# Minibinder mutations at the surface of RsfS

The binder covered a surface of the ribosomal silencing factor RsfS made of strands bearing hydrophobic and acidic side chains, a neighbouring loop with exposed backbone, and a helical region rich in aromatic residues. The 90-residue minibinder met this surface with its first two helices. All structures and binding effects described here were computed, and none was measured.

Target sequence: MSTTLETRTDRIVNLLDMKKAEDIQVFDLRDREYLTDSVIIATTLGDKHTLALLDMLKEELKPAGETFLAVDEGDEWTVIDLGDIMIHLMVPEYRTKYNLEEFLANLSLERPEQSAS

Starting binder: PSLREILYLVGPYFVKKSWPVLFDLAEERYGGDPEEYKKEEKKAQEQFLEIYEMVKEKIKELIEKGLSKEEIKEEIKKYLDEILEEIKKQ

Computed backbone of the complex, before any changes:
């Protein structure tokens, strides 16, 4: 059966929640011409927690048909790319410092700006 | 390959390389005033989008030249690194 972007995103959110990721936010960017169509940001407690989350996502999502196109691992900031879904796992200090979700929230609310022409 | 396929492929590299560079520069430049930091933060966000547009145009160029997905991926990583190095010099 086909699986919608929303259904896949919700599954990932539920998996992250089960493993105690905090402050999980989702951004739908399909109409915004961004790098990806769905972005999930979640807070982790540290490098061991982040690794546990990554391992769980691989164990659950690969059999479900997801392809991990790229994983950029970092102790404080891990980015997982499934193509049309991108997942950011960040410790609190990095999440606050870089404030990526404010940018994505504004982008998701705005109409895409075309060059003035 | 399509522009969308390449964007999916390079996305994590693009974000994790460019965002810290631009935001670390904002932190260096703001002078300790929280209101000036907000202005520098906004400039960083705008510059991120400008770089993104440049990268999209470069991808289109490389696709027209007939490069493979892997060749385009490597060329885009190099292109981004060059852009970011120039920004750090400013």
């Amino acid at each position: 059966m086909s699986t919608t972007l929303e259904t896949r995103t919700d599954r990932i959110v539920n998996l992250l929640d089960m493993k105690k990721a905090e402050d999980i936010q989702v951004f739908d960017l399909r109409d915004r011409e961004y790098l990806t169509d769905s972005v999930i940001i979640a807070t982790t407690l540290g490098d061991k927690h982040t690794l546990a989350l990554l391992d769980m996502l691989k164990e659950e999502l690969k059999p479900a048909g997801e392809t991990f196109l790229a994983v950029d691992e970092g102790d404080e900031w891990t980015v997982i790319d499934l193509g049309d879904i991108m997942i950011h796992l960040m410790v609190p200090e990095y999440r606050t410092k870089y404030n990526l979700e404010e940018f994505l929230a504004n982008l998701s609310l705005e109409r895409p700006e075309q060059s003035a022409s | 390959p399509s522009l969308r396929e390449i964007l999916y492929l390079v996305g994590p590299y693009f974000v994790k390389k460019s965002w810290p560079v631009l935001f670390d520069l904002a932190e260096e430049r703001y002078g300790g005033d929280p209101e000036e930091y907000k202005k520098e933060e906004k400039k960083a966000q705008e510059q991120f989008l400008e770089i993104y547009e440049m990268v999209k145009e470069k991808i289109k160029e490389l696709i027209e030249k007939g490069l493979s997905k892997e060749e385009i991926k490597e060329e885009i990583k190099k292109y981004l690194d060059e852009i970011l190095e120039e920004i750090k010099k400013q």

Each trial made one mutation in the parent, meaning the best design up to that point.

## The aromatic patch and the neighbouring loop

Trial 1 made P20M in helix 1, where the proline lay against target W77 and Y98. The variant's predicted affinity rose above the parent's. Methionine kept the same partners, while contacts shifted along the helix: binder P12 reached target A70, binder V15 moved from target W77 to L35, and binder Y8 and K16 lost hydrogen bonding to target D37 and the D72 backbone, respectively. Proline lacks the amide hydrogen that a regular helix uses, so its removal may have let helix 1 settle better. P20M was carried forward.

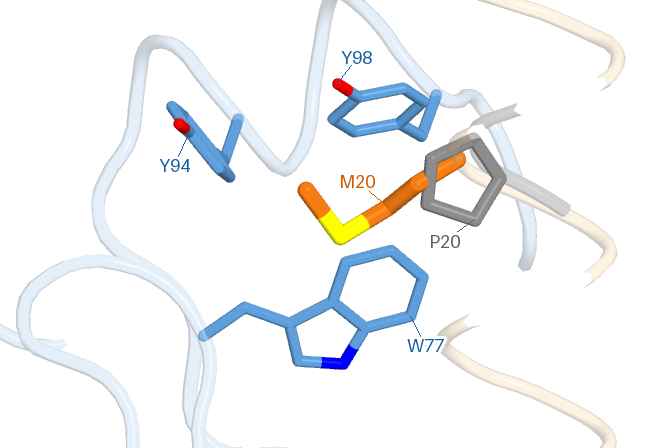
P20M beside target W77, Y94 and Y98, with the old side chain in gray, the new one in orange and target residues in blue. In every panel, a dashed line is a polar contact in that particular model; the text counts only contacts that most of the models share.

Trial 2 made Y52V in helix 2. The tyrosine rested on target Y34 and L35 and hydrogen-bonded to the backbone of E33 and L35. Judged against the parent, the variant's modelled hold was looser. Valine reached only target L35, and new contacts from binder F48 and K56 to the same loop did not compensate. A short side chain without a hydroxyl probably could not both cover the loop and bond to it.

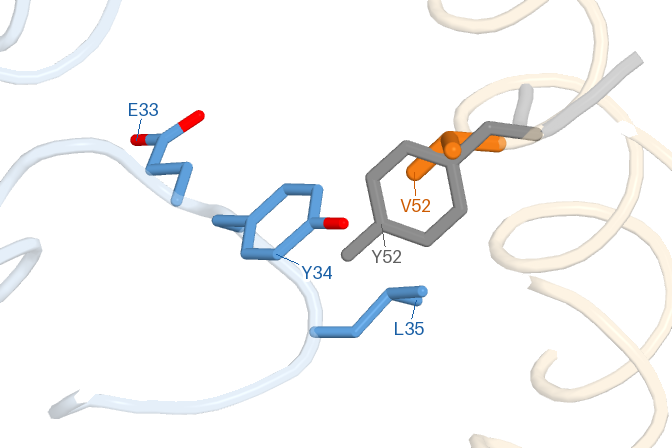
Y52V beside target E33, Y34 and L35.

Trial 3 made W19T in helix 1, where the tryptophan sat among target W77, Y98, L100 and F103 and hydrogen-bonded to the Y98 backbone. With this mutation, the complex was predicted to weaken. Threonine still met target W77 and Y98 but lost L100, F103 and the backbone bond. The indole apparently suited the site because it spanned the hydrophobic patch while also offering a hydrogen-bond donor.

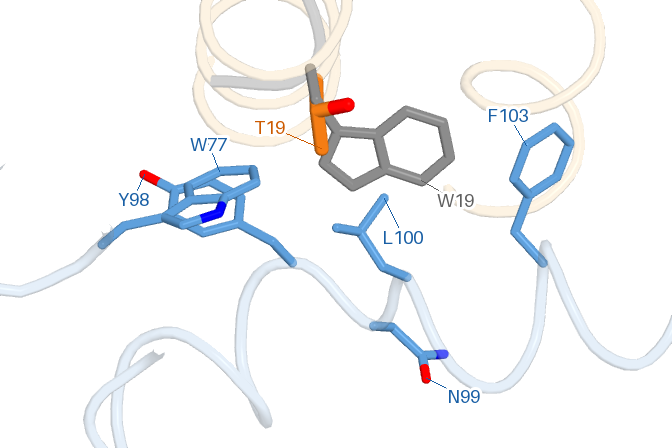
W19T among target W77, Y98, L100 and F103.

Trial 4 made Q45V in helix 2, replacing a glutamine that leaned on target F103. Predicted engagement with the target remained about steady, and the parent was retained. Valine touched the same ring, suggesting that this contact did not depend on the glutamine's amide.

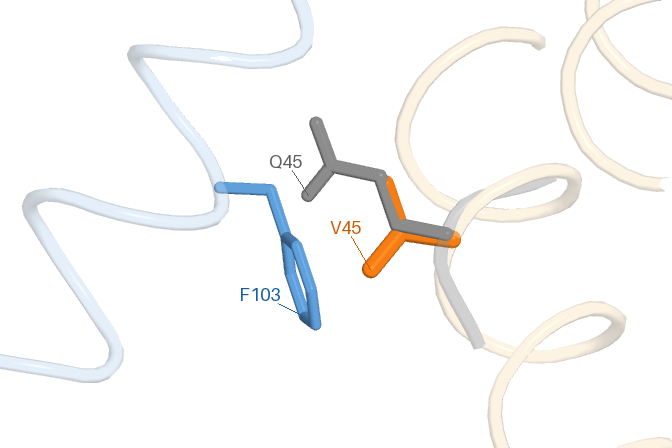
Q45V next to target F103.

Trial 5 made E27W in helix 1, where the glutamate formed a salt bridge with target K97. The result was a binder predicted to be on par with the parent, and it was not kept. Tryptophan lay against the lysine, so nonpolar contact may have offset the lost charge pair, or the pair may have contributed little.

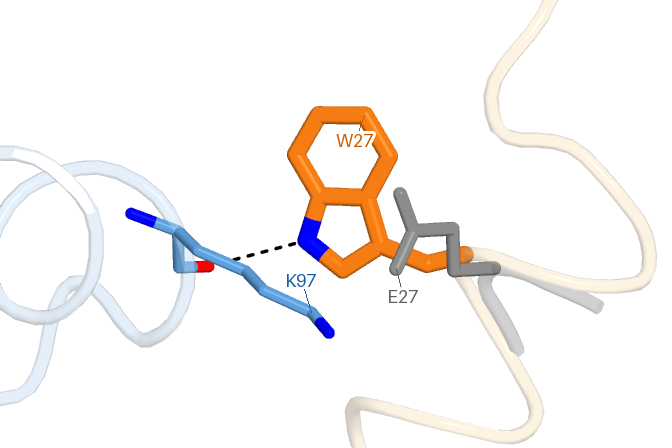
E27W next to target K97.

Trial 6 made Y52A, returning to the helix 2 tyrosine that contacted the target loop from E33 to L35. The variant's predicted affinity sank below the parent's. Alanine made no lasting contact with the target. Together with Y52V, this suggested that the position needed tyrosine's reach, although neither trial separated the value of the ring from that of the hydroxyl.

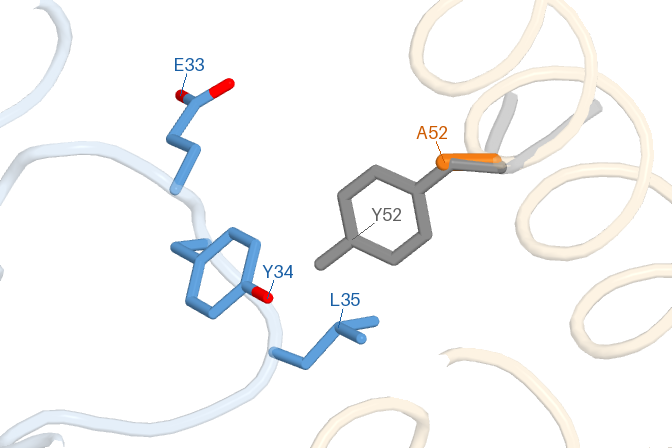
Y52A beside target E33, Y34 and L35.

Trial 7 made F23Y in helix 1, adding a hydroxyl to a ring that rested on target Y98. Compared with the parent, the variant's computed hold was firmer. The ring kept its partner, and binder E41 gained a hydrogen bond to target N99. That bond had also appeared with W19T, and the new hydroxyl had no evident target partner, so the contacts did not clearly explain the gain. F23Y joined P20M in the parent.

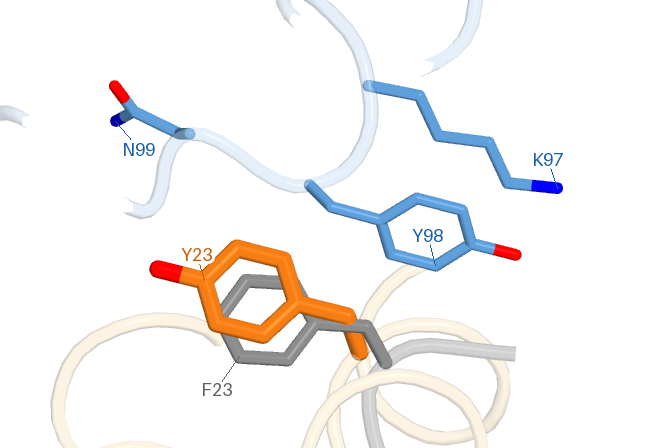
F23Y near target K97, Y98 and N99.

## The strand face and its flanks

Trial 8 made Y8N early in helix 1, where the tyrosine touched target L69 and G83. Owing to this mutation, the modelled complex strengthened greatly. Asparagine kept those neighbours, fitted against target D81, and hydrogen-bonded to both D81 and the G83 backbone. Nearby, binder P12 traded contact with target M86 for D72. The compact amide probably matched polar groups that the long aromatic side chain had been poorly placed to satisfy. Y8N was carried forward.

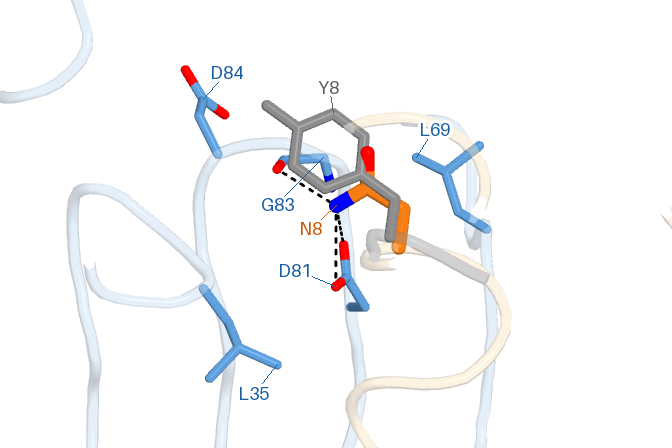
Y8N among target L69, D81, G83 and D84.

Trial 9 made R4Y near the start of helix 1, where the arginine hydrogen-bonded to the backbone of target L35. The variant's engagement was expected to remain steady, and the parent stood. Tyrosine only grazed target E33, Y34 and L35. Meanwhile, binder Y52 bonded to the target L35 backbone and binder Y23 met target N99, which may have made up for the loss.

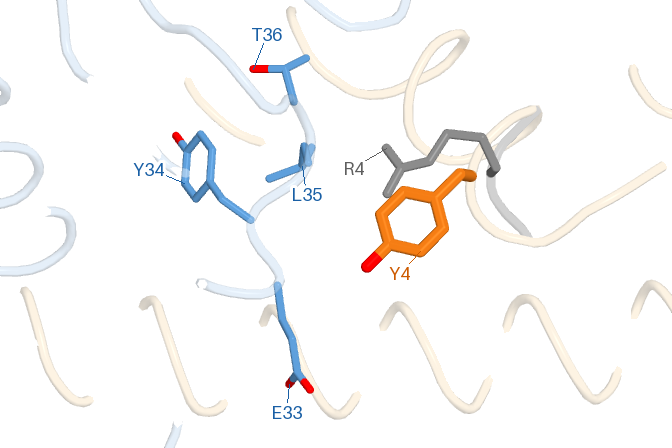
R4Y near target E33, Y34, L35 and T36.

Trial 10 made L49T in helix 2, replacing a leucine that lay against target F103. This gave a binder computed to be about as good as the parent, which was retained. Threonine made only slight contact with the ring, while binder Y23 reached target N99. Binder W19, Q45 and F48 also covered target F103, perhaps making the leucine dispensable.

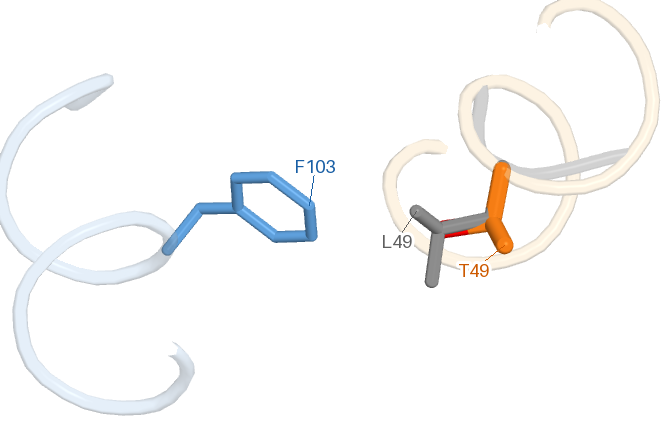
L49T next to target F103.

Trial 11 made K16H in helix 1. The lysine ran along target D72, W77 and V79, forming a salt bridge with D72 and a hydrogen bond to the W77 backbone. Predicted affinity stayed level with the parent's, so lysine remained. Histidine touched the same residues and hydrogen-bonded to target D72, without the salt bridge or backbone bond. Similar coverage and a polar partner for the aspartate were apparently enough.

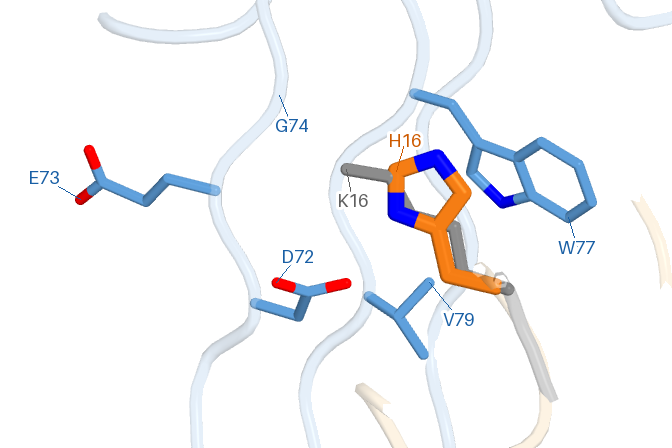
K16H beside target D72, W77 and V79.

Trial 12 made Y13A in helix 1, at a tyrosine that only brushed target D72. The variant's modelled hold was neither firmer nor looser than the parent's, and it was not adopted. Alanine was just as marginal a contact, and binder P12 lost touch with target D72. The large ring had probably added little to the interface.

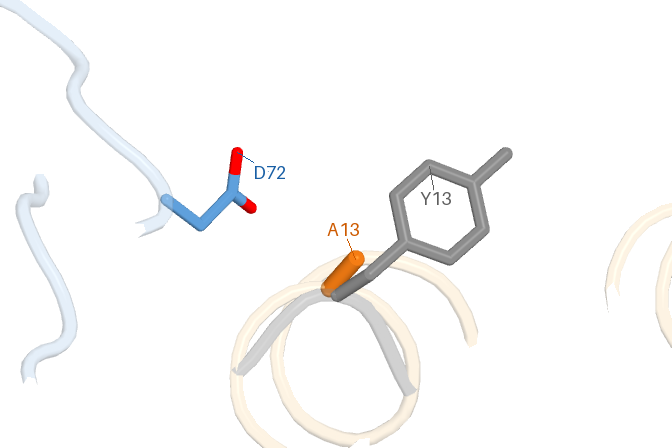
Y13A near target D72.

## Along helix 1 and the charged rim

Trial 13 made E27Y, again replacing the helix 1 glutamate paired with target K97. The complex was predicted to stay about as stable as before, and the parent was unchanged. Tyrosine found no consistent target partner. Since nothing replaced the salt bridge this time, the simplest reading of both E27 variants was that it contributed little, as is common for charge pairs exposed to water.

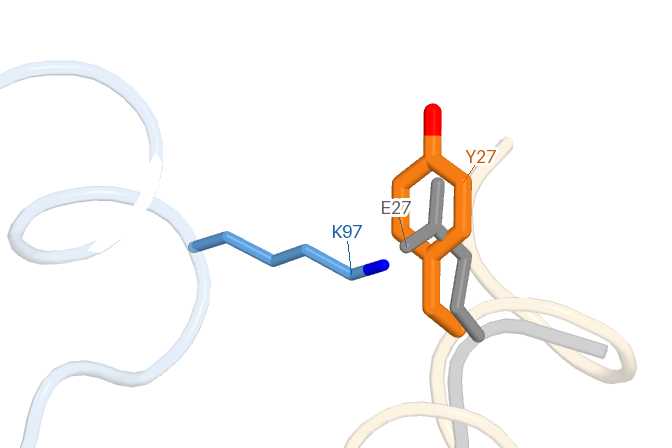
E27Y near target K97.

Trial 14 made G11V in helix 1, where the glycine made only faint contact with target L35 and M86. Predicted engagement with the target faded sharply. Valine pressed against both residues, and binder V15 also reached target M86, but binder N8 lost its contact with target D81 and its hydrogen bonds to D81 and G83. The added bulk probably wedged the helix away from that polar site. Glycine's sparse contacts seem to have reflected a close fit with little room for a side chain.

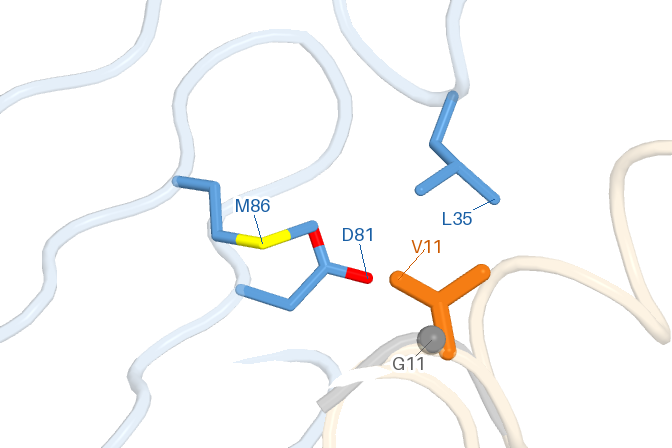
G11V among target L35, D81 and M86.

Trial 15 made M20K, changing the helix 1 methionine that rested on target W77 and Y98. The resulting binder was predicted to match the parent and was not kept. Lysine touched target Y94 and Y98 but left W77, while binder V15 met target M86 and binder Y52 bonded to the target L35 backbone. Lysine's long aliphatic stem could plausibly stand in for methionine against the rings.

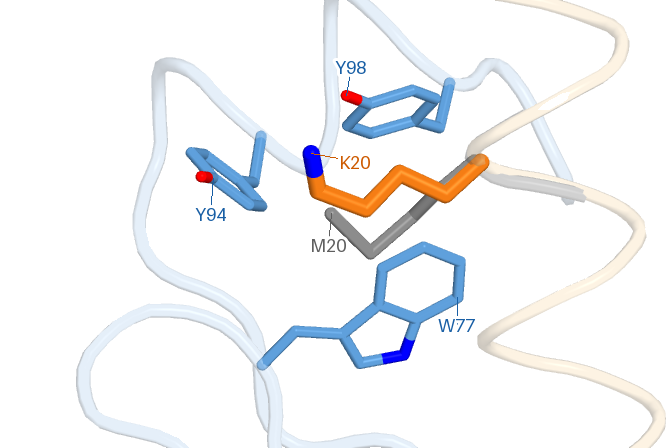
M20K beside target W77, Y94 and Y98.

Trial 16 made K38N in helix 2, where the lysine formed a salt bridge with target E102. Computed affinity stayed level with that of the parent, which was retained. The shorter asparagine had no persistent contact with the target, suggesting that this charge pair was also dispensable.

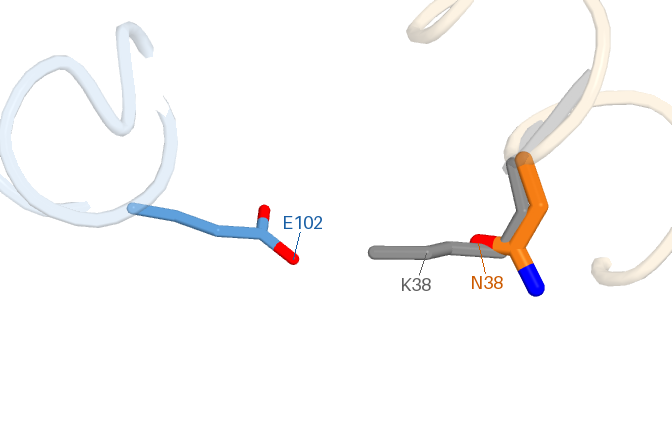
K38N near target E102.

Trial 17 made M20Y, again at the methionine lying against target W77 and Y98. Judged against the parent, the predicted hold was essentially unchanged, and methionine stayed. Tyrosine kept both partners and added target Y94. Binder L7 replaced V15 against target L35, and binder Y23 reached target N99. The similar showing of methionine, lysine and tyrosine suggested that the earlier gain at this position came mainly from removing proline.

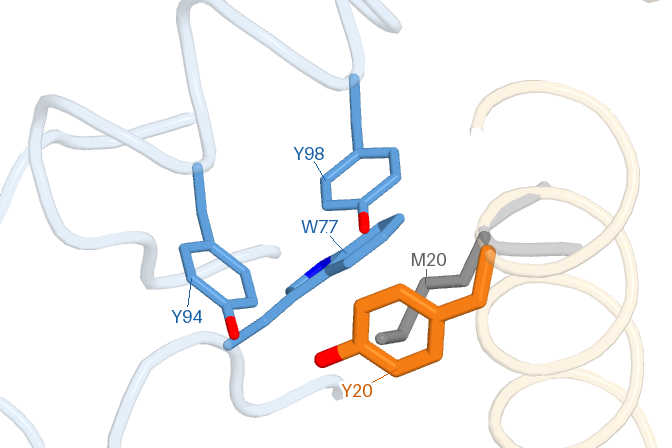
M20Y beside target W77, Y94 and Y98.

## The interface as a whole

The best design carried Y8N, P20M and F23Y. It was predicted to bind far better than the starting binder, and its interface was modelled with confidence.

Final binder: PSLREILNLVGPYFVKKSWMVLYDLAEERYGGDPEEYKKEEKKAQEQFLEIYEMVKEKIKELIEKGLSKEEIKEEIKKYLDEILEEIKKQ

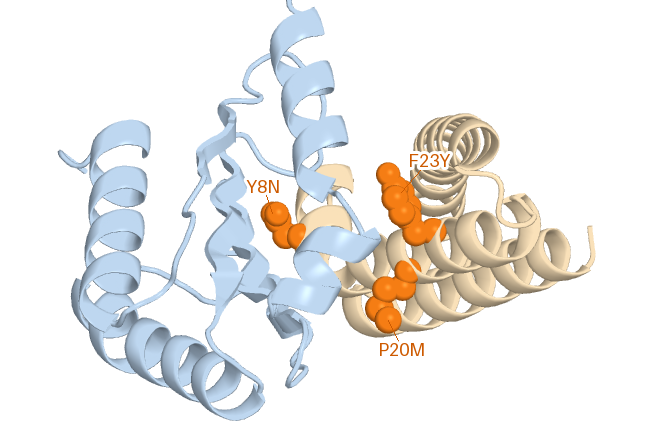
The whole final complex, with the target in pale blue, the binder in pale orange and the side chains that differ from the start as orange spheres.

On the strand face, the predictions favored a compact polar side chain at binder position 8, where asparagine bonded to target D81 and G83, together with glycine at 11 to let the helix lie close. On the aromatic patch, they favored tryptophan at binder position 19, tyrosine over phenylalanine at 23, and a replacement for proline at 20, where several long side chains served equally. At the target loop from E33 to L35, they favored the reach and hydrogen bonding of binder Y52.

Binder positions 4, 13, 16, 27, 38, 45 and 49 tolerated the substitutions tried, though only singly, and the rim salt bridges to target K97 and E102 from positions 27 and 38 appeared expendable. The choices the predictions weighed against were small side chains at binder positions 19 and 52, proline at 20, tyrosine at 8, and branched bulk at 11, where new hydrophobic contact came with the loss of the hydrogen bonds made by N8.